# Shaping a nanobody against the ribosomal processing protease Prp

The nanobody covers a patch of β-strands, adjoining loops and part of a helix on Prp, a ribosomal processing cysteine protease from unclassified Bacillota. This surface combines tryptophans and aliphatic side chains with exposed backbone groups and several arginines.

Target sequence: MTTVTVWRWGGHMVRFTVRGHSGWAEYGQDIVCSALSALTTAGANGLAQQAGVSRAVRQRYGELDCMILGSPSDSEWDRADAILETMLAGIRSIEREYPGTILVIEKNRPERGRDLQAGRCSG

Starting nanobody: QVQLVESGGGLVQAGGSLRLSCGASGTTYGIFAMGWYRQASGKQRELVASITNGGNTNYADSVKGRFTISRDNAKNTVYLQMNSLKPEDTAVYYCKAEEFVPFSFEDYWGQGTQVTVSS

The two are predicted to dock like this:
């Protein structure tokens, strides 16, 4: 089973990771892993090539991590959002066609509603 | 790394105005978002206003219409214009900055500036 985690801030997807328990190396999941790799590589490359958005990308054994950097403009965010939401829609389609092969986790950067700094380092 | 320098706090009479400033320095990747939080004595720290580098703002309901957040991206400086101040606005006001660094979100806090509104 492959886990896809996305982080959102202010309505934008700002980071996604792909990590495989049954991973990029596990036998019997080649179709799902290949489709997921194509979508997530296109997402990561699209940020730089189509949206003009800086990002950090780390790919290693069974893991891809892609995070937006810097301070994208409004038009850069519009293009990045389209790219990454299309990527996620594709991932959801694979999940529907191959049940139990992908777990999608959505996380948010915490919004204020109460103190989130319990146990925090304050400067 | 990132250091925040706050200014503009003080004592003011109800109905008055103050303008807070907070400058960020030492960022490597740029500051995505900045904001103001406040903590009244005996209460939890709460969001007052935040602004992204693209100008998207968020305000606490208690300050809407009275406070305005703005940002100078070239100076990495955020401002809070506080009008029609009430005694309930009395608190220590803290600046916050958010930086996207490779594979992490980093939060930085100022030391706080006191705002006191006398009735």
């Amino acid at each position: 089973m492959t886990t896809v985690t996305v982080w959102r801030w202010g309505g934008h997807m700002v980071r996604f990771t792909v990590r495989g328990h049954s991973g990029w190396a596990e036998y019997g999941q080649d179709i799902v892993c290949s489709a997921l790799s194509a979508l997530t590589t296109a997402g990561a490359n699209g940020l730089a090539q189509q949206a003009g958005v800086s990002r950090a990308v780390r790919q290693r054994y069974g893991e891809l991590d892609c995070m937006i950097l810097g301070s994208p403009s409004d038009s850069e965010w519009d293009r990045a959002d389209a790219i990454l939401e299309t990527m996620l829609a594709g991932i959801r389609s694979i999940e529907r066609e191959y049940p139990g092969t992908i777990l999608v986790i959505e996380k948010n950067r915490p919004e204020r509603g109460r103190d989130l700094q319990a146990g925090r380092c304050s400067g | 790394q990132v250091q925040l320098v706050e200014s503009g706090g003080g004592l003011v009479q109800a109905g008055g105005s103050l303008r807070l400033s907070c400058g960020a320095s030492g960022t490597t990747y740029g500051i995505f978002a900045m904001g103001w939080y406040r903590q009244a004595s005996g209460k939890q720290r709460e969001l007052v206003a935040s602004i992204t580098n693209g100008g998207n703002t968020n305000y606490a309901d208690s300050v809407k219409g009275r406070f305005t957040i703005s940002r100078d991206n070239a100076k990495n400086t955020v401002y809070l214009q506080m009008n029609s101040l009430k005694p309930e606005d009395t608190a220590v006001y803290y600046c916050k900055a958010e930086e996207f660094v490779p594979f992490s979100f980093e939060d930085y806090w100022g030391q706080g500036t006191q705002v006191t509104v006398s009735s």

The structures and effects described here all come from computational prediction, and none has been confirmed by experiment.

At the start, binder F32, A33, T52 and E98 gather around target W9, while binder I31 and N53 hydrogen bond to the target loop containing S71. In CDR3, F100 lies against target V14 and M67, and F103 covers target A56, V57, R58 and D65. Each mutant is made from, and compared with, the best design so far, called the current lead.

1. N53S in CDR2 with E98L in CDR3 comes out far ahead in the prediction. The smaller serine gives up a hydrogen bond to the backbone of target S71, keeps that to P72 and adds another to W77. Leucine offers target W9 a nonpolar neighbour, sacrificing glutamate's hydrogen bond there and its salt bridge with target R109. The pose shifts, and binder Y29 and N56 gain hydrogen bonds. Either mutation could be responsible, and both are carried forward.

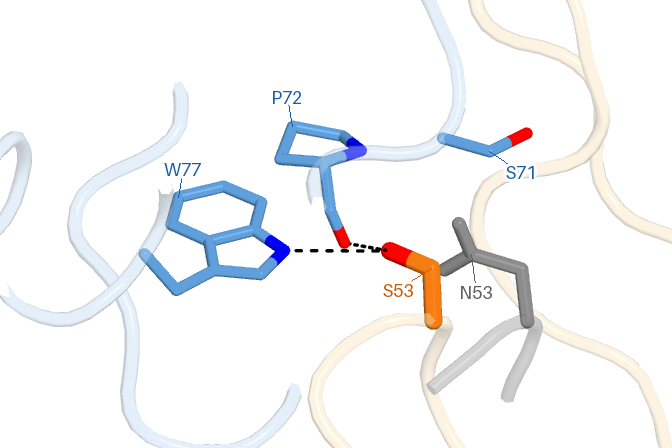
N53S beside target S71, P72 and W77, with the old side chain in gray, the new one in orange and target residues in blue. Each close-up shows one of several predicted models, with close polar atoms joined by dashes; the text goes by what most predictions agree on, which may be fewer bonds.

2. Y29F in CDR1 with S104T in CDR3 is expected to give a much weaker binder. Phenylalanine preserves the main-chain hydrogen bond to target G70, and threonine, like serine, only grazes target M67. These contacts do not explain the loss.

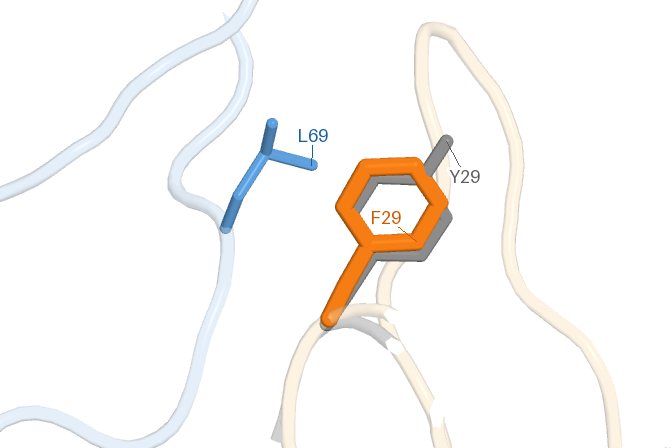
Y29F shown with target L69.

3. With F32W in CDR1 and P102M in CDR3, the modelled interaction gets much weaker. In the current lead, F32 rests against target W9 and W77, and P102 against target L69. The mutant cannot be placed reliably. A larger ring may crowd the tryptophans, or losing proline may loosen CDR3.

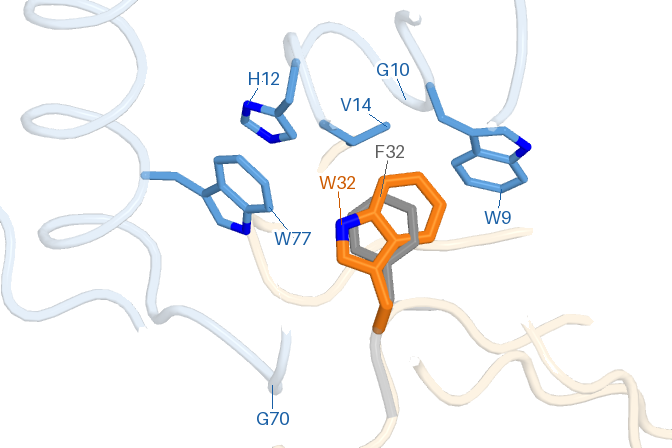
F32W, overlaid on the earlier pose, among target W9, H12, V14 and W77.

4. G30I in CDR1 with F103Y in CDR3 falls far behind in the prediction. Beforehand, G30 skims target G70 and S71, and F103 covers the target patch around V57. No dependable binding geometry emerges for the mutant, so the cost of either mutation is unclear.

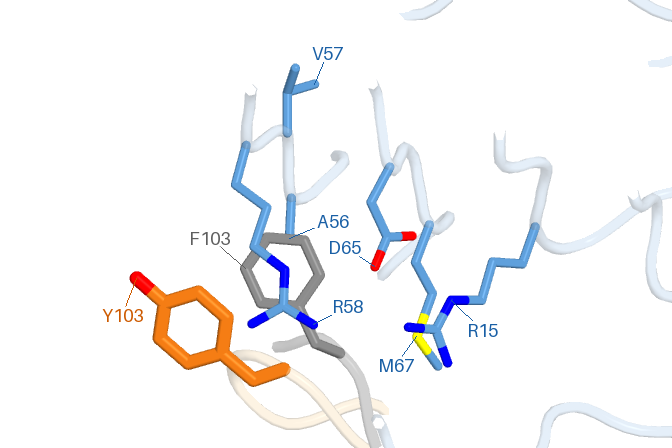
F103Y, overlaid on the earlier pose, near target R15, A56, V57, R58 and D65.

5. G54Y, alone in CDR2, weakens the modelled interaction. Glycine sits lightly against the target around P72, whereas tyrosine presses on target H12 and W77. The nanobody shifts, and its S53 loses the hydrogen bonds to target P72 and W77. The added side chain appears to disturb its neighbours' fit.

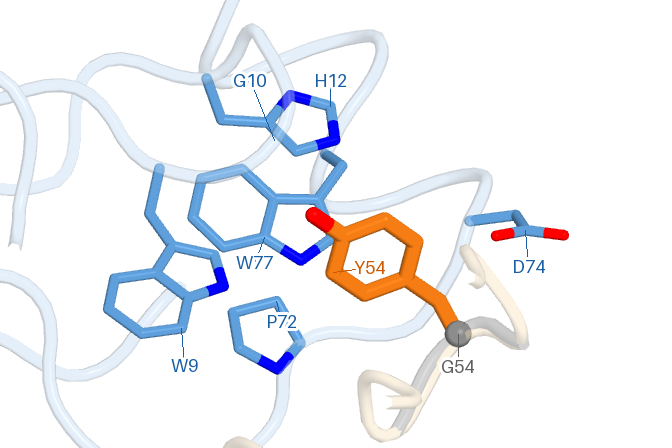
G54Y in the new pose, with target H12, P72, D74 and W77.

6. The mutant carrying Y29R and P102E is expected to be a weaker binder. Position 29 loses its main-chain hydrogen bond to target G70, as does binder I31 to target S71. Glutamate meets target A56, where proline touched L69. Poorer anchoring of CDR1 is one plausible cause.

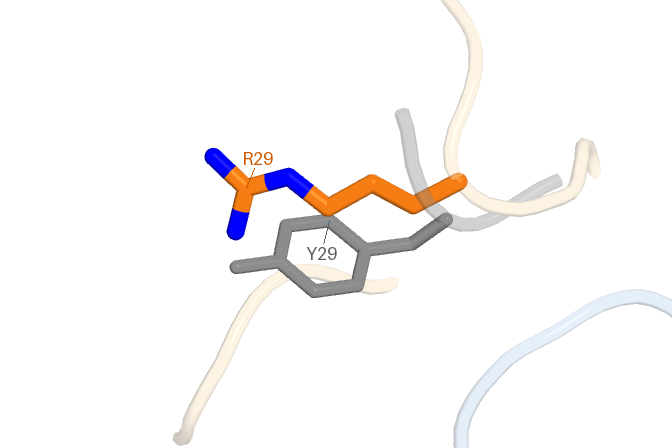
Y29R in the new pose, with no target residue near enough to be drawn.

7. G54S combined with S104T comes out behind in the prediction. The new serine hydrogen bonds to target H12 and touches W77, while threonine remains marginal to target M67. However, binder A33 and T52 leave target W9, and binder I31 loses its bond to target S71. Even a small side chain at 54 may be disruptive, although S104T could contribute.

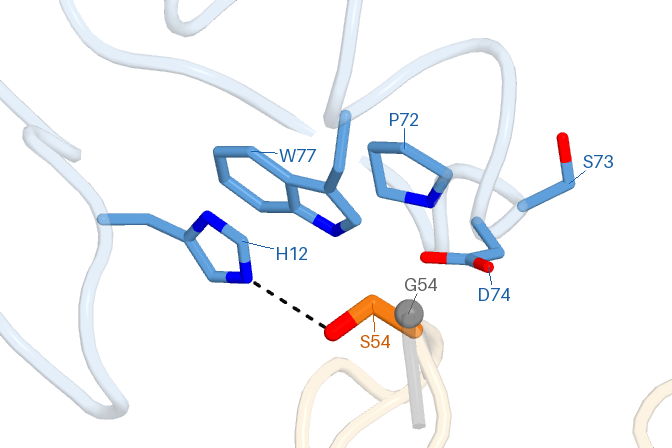
G54S with target H12, P72, S73, D74 and W77.

8. N56Y in CDR2 with F103L makes the modelled interaction much weaker. The mutations remove an amide that hydrogen bonds to target G10 and H12, and a ring that spans target A56 to R58. Either might matter, but the mutant's placement is too uncertain to reveal new contacts.

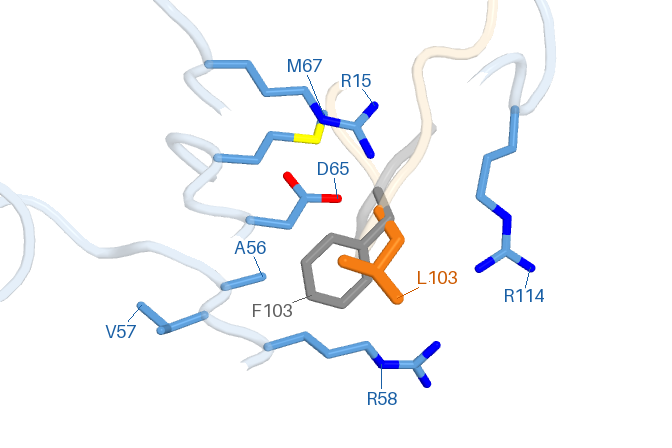
F103L near target R15, A56, V57, R58 and D65.

9. I31Y in CDR1 with F103W ends up far behind in the prediction. Tyrosine only brushes target G70 and S71, and the backbone hydrogen bonds from binder positions 29 and 31 to that loop disappear. Tryptophan reaches the same target residues as phenylalanine, so its extra bulk seems to offer little compensation.

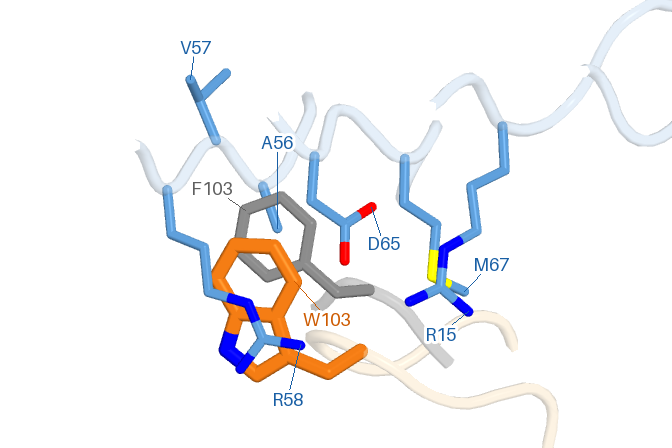
F103W in the new pose, beside target A56, V57, R58 and D65.

10. Pairing S53F with F103Y is expected to yield a weaker binder. Y103 retains the ring contacts and adds hydrogen bonds to target R15, V57 and R58. F53, however, lacks the hydroxyl of serine, and the bonds to target P72 and W77 vanish, along with those from binder I31 and N56, as the pose shifts. These losses may outweigh the gains in CDR3.

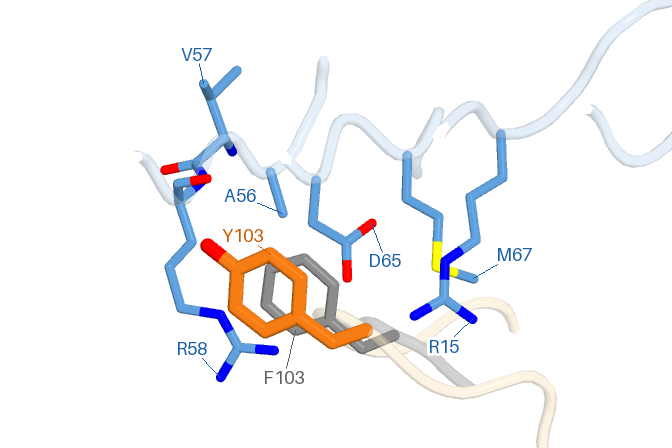
F103Y with target R15, A56, V57, R58 and D65.

11. With K96R and V101S, both in CDR3, the modelled interaction gets weaker. Arginine leaves a positive charge beside target R109, so the likely repulsion persists, and serine, like valine, hardly meets target M67 and L69. CDR3 gains contacts with target R112 and G113, but binder A33 and T52 lose target W9, perhaps a poor exchange.

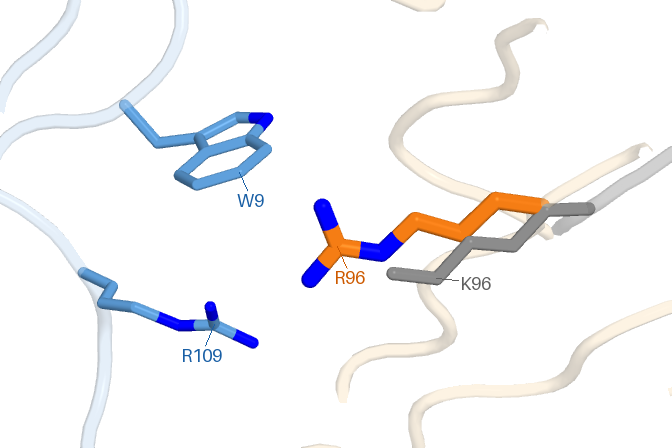
K96R beside target W9 and R109.

12. F32I on its own comes out ahead in the prediction. Isoleucine keeps contact with target W9 and W77 and also reaches P72. The pose adjusts, bringing binder F100 onto target W9 and binder P102 onto target A56, although binder N56 loses its hydrogen bonds. An aliphatic side chain seems to fit this hydrophobic site better than a broad ring. The mutant becomes the current lead.

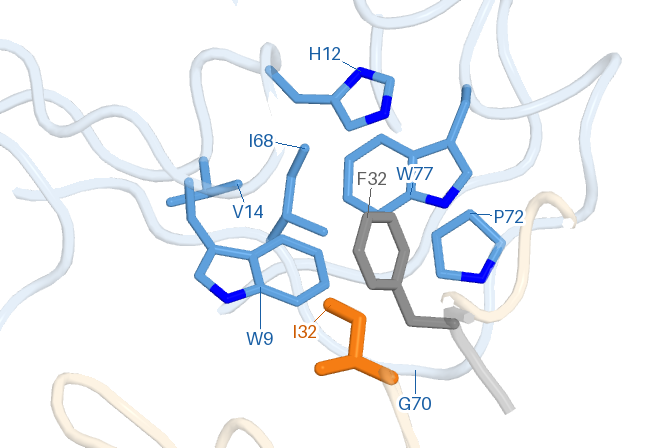
F32I among target W9, I68, P72 and W77.

13. A33G in CDR1 with G54L is expected to produce a weaker binder. Removing alanine's methyl group ends its contact with target W9. Leucine leans on target S73 and D74 but forfeits the main-chain hydrogen bond that G54 now makes with target P72. The pose moves and CDR1 loses its bonds to target G70 and S71, leaving several possible causes.

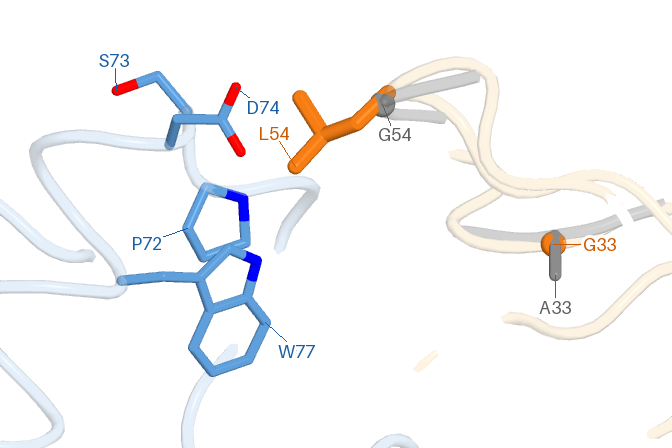
G54L and A33G in the new pose, with target P72, S73, D74 and W77.

14. I31H with G54Q greatly weakens the modelled interaction. Glutamine finds hydrogen bonds to target D74 and W77, but in the shifted pose binder positions 29, 31 and 54 lose their backbone bonds to target G70, S71 and P72. New side-chain bonds apparently cannot replace that close alignment.

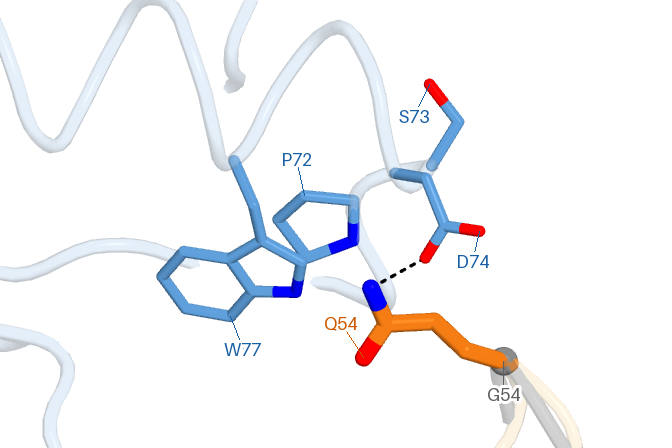
G54Q in the new pose, beside target P72, S73, D74 and W77.

15. The single mutation S104Q comes out behind in the prediction. In the current lead, serine sits against target R112, whereas the longer glutamine merely skirts target M67 as the pose shifts. Both mutants containing S104T also fall behind, which is consistent with a preference for serine's small size.

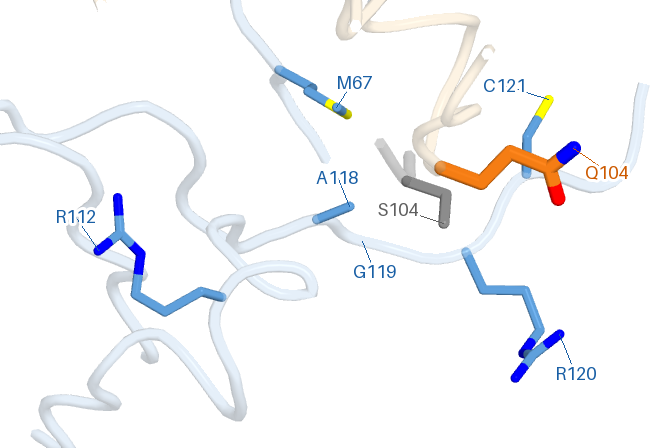
S104Q near target M67, R112 and A118 to C121.

16. With I32M in CDR1 and F105Y in CDR3, the modelled interaction gets stronger. Flexible methionine retains target W9, P72 and W77 and extends to L69. Tyrosine keeps the contact with target P110 and also lies against R112, to which it forms a backbone hydrogen bond. Their separate contributions are unknown, and both mutations enter the current lead.

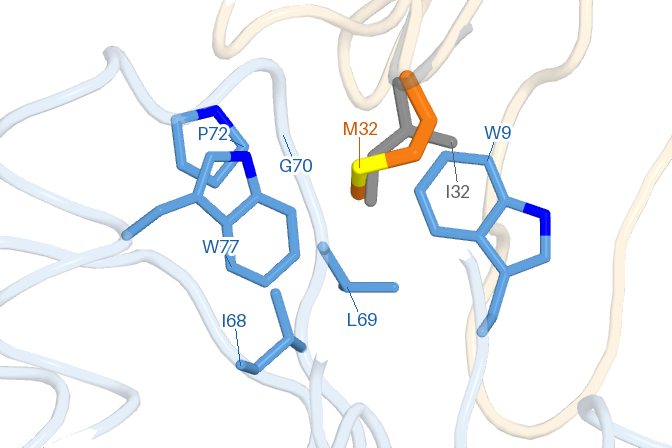
I32M among target W9, L69, P72 and W77.

17. S53R with F100W in CDR3 is expected to make a much weaker binder. Arginine loses serine's hydrogen bonds to target P72 and W77, while tryptophan exchanges target L69 and P110 for I68 and W77. In the altered pose, binder M32 parts from target L69 and P72. Either enlargement may push the surfaces out of register.

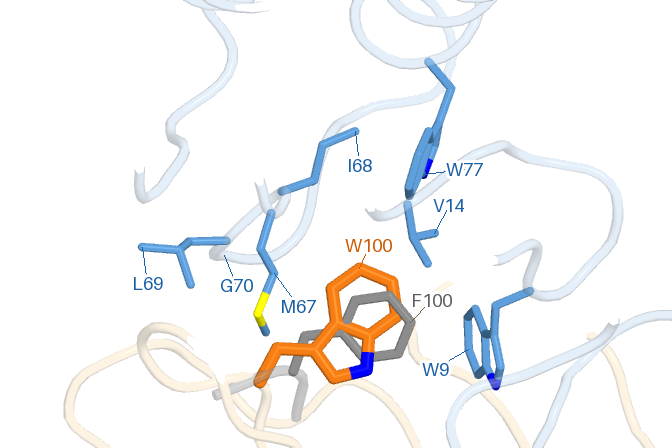
F100W with target W9, V14, M67, I68 and W77.

18. G54V with Y105E finishes far behind in the prediction. The nanobody adopts a different pose, in which valine touches target W9 and H12 instead of bonding to P72. Glutamate leaves target P110 and R112 for a hydrogen bond to W7 and a salt bridge with K107. These new partners apparently do not make up for the former arrangement.

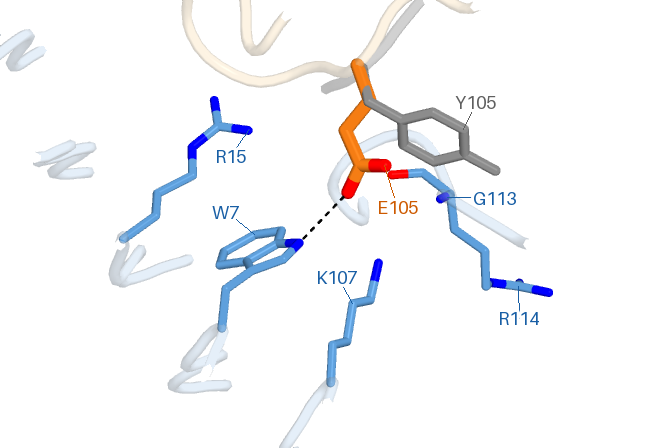
Y105E in the new pose, near target W7, R15 and K107.

The best design overall is mutant 16, which differs from the start by F32M, N53S, E98L and F105Y. It is expected to be a much stronger binder than the starting nanobody, and its interface is predicted with confidence.

Final nanobody: QVQLVESGGGLVQAGGSLRLSCGASGTTYGIMAMGWYRQASGKQRELVASITSGGNTNYADSVKGRFTISRDNAKNTVYLQMNSLKPEDTAVYYCKALEFVPFSYEDYWGQGTQVTVSS

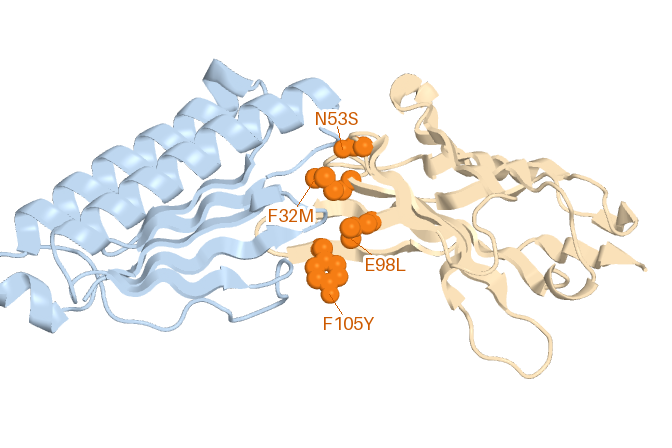
The final complex, with the target in pale blue, the binder in pale orange and side chains that differ from the start as orange spheres.

Against Prp, the predictions favor a largely nonpolar surround for target W9, supplied by binder M32, A33, T52, L98 and F100. The clearest evidence is at position 32, where isoleucine alone improves on phenylalanine, and methionine also appears to fit. Along target G70 to P72, the predictions favor close backbone hydrogen bonding from binder positions 29, 31 and 54, with glycine at 54 and a small polar serine at 53 linking target P72 and W77.

In CDR3, the favored design keeps proline at 102 against target A56 and L69, phenylalanine at 103 over the target patch around V57, and a small serine at 104. Binder Y105 and E106 supply an aromatic surface and a negative charge for target R112.

The changes to avoid are any side chain at 54, bulky residues at 31 or 53, tryptophan at 32, 100 or 103, and new contacts gained at the expense of the hydrogen bonds along target G70 to P72. Most of these cautions rest on paired mutations, so they are less certain than the predicted preferences isolated at binder positions 32, 54 and 104.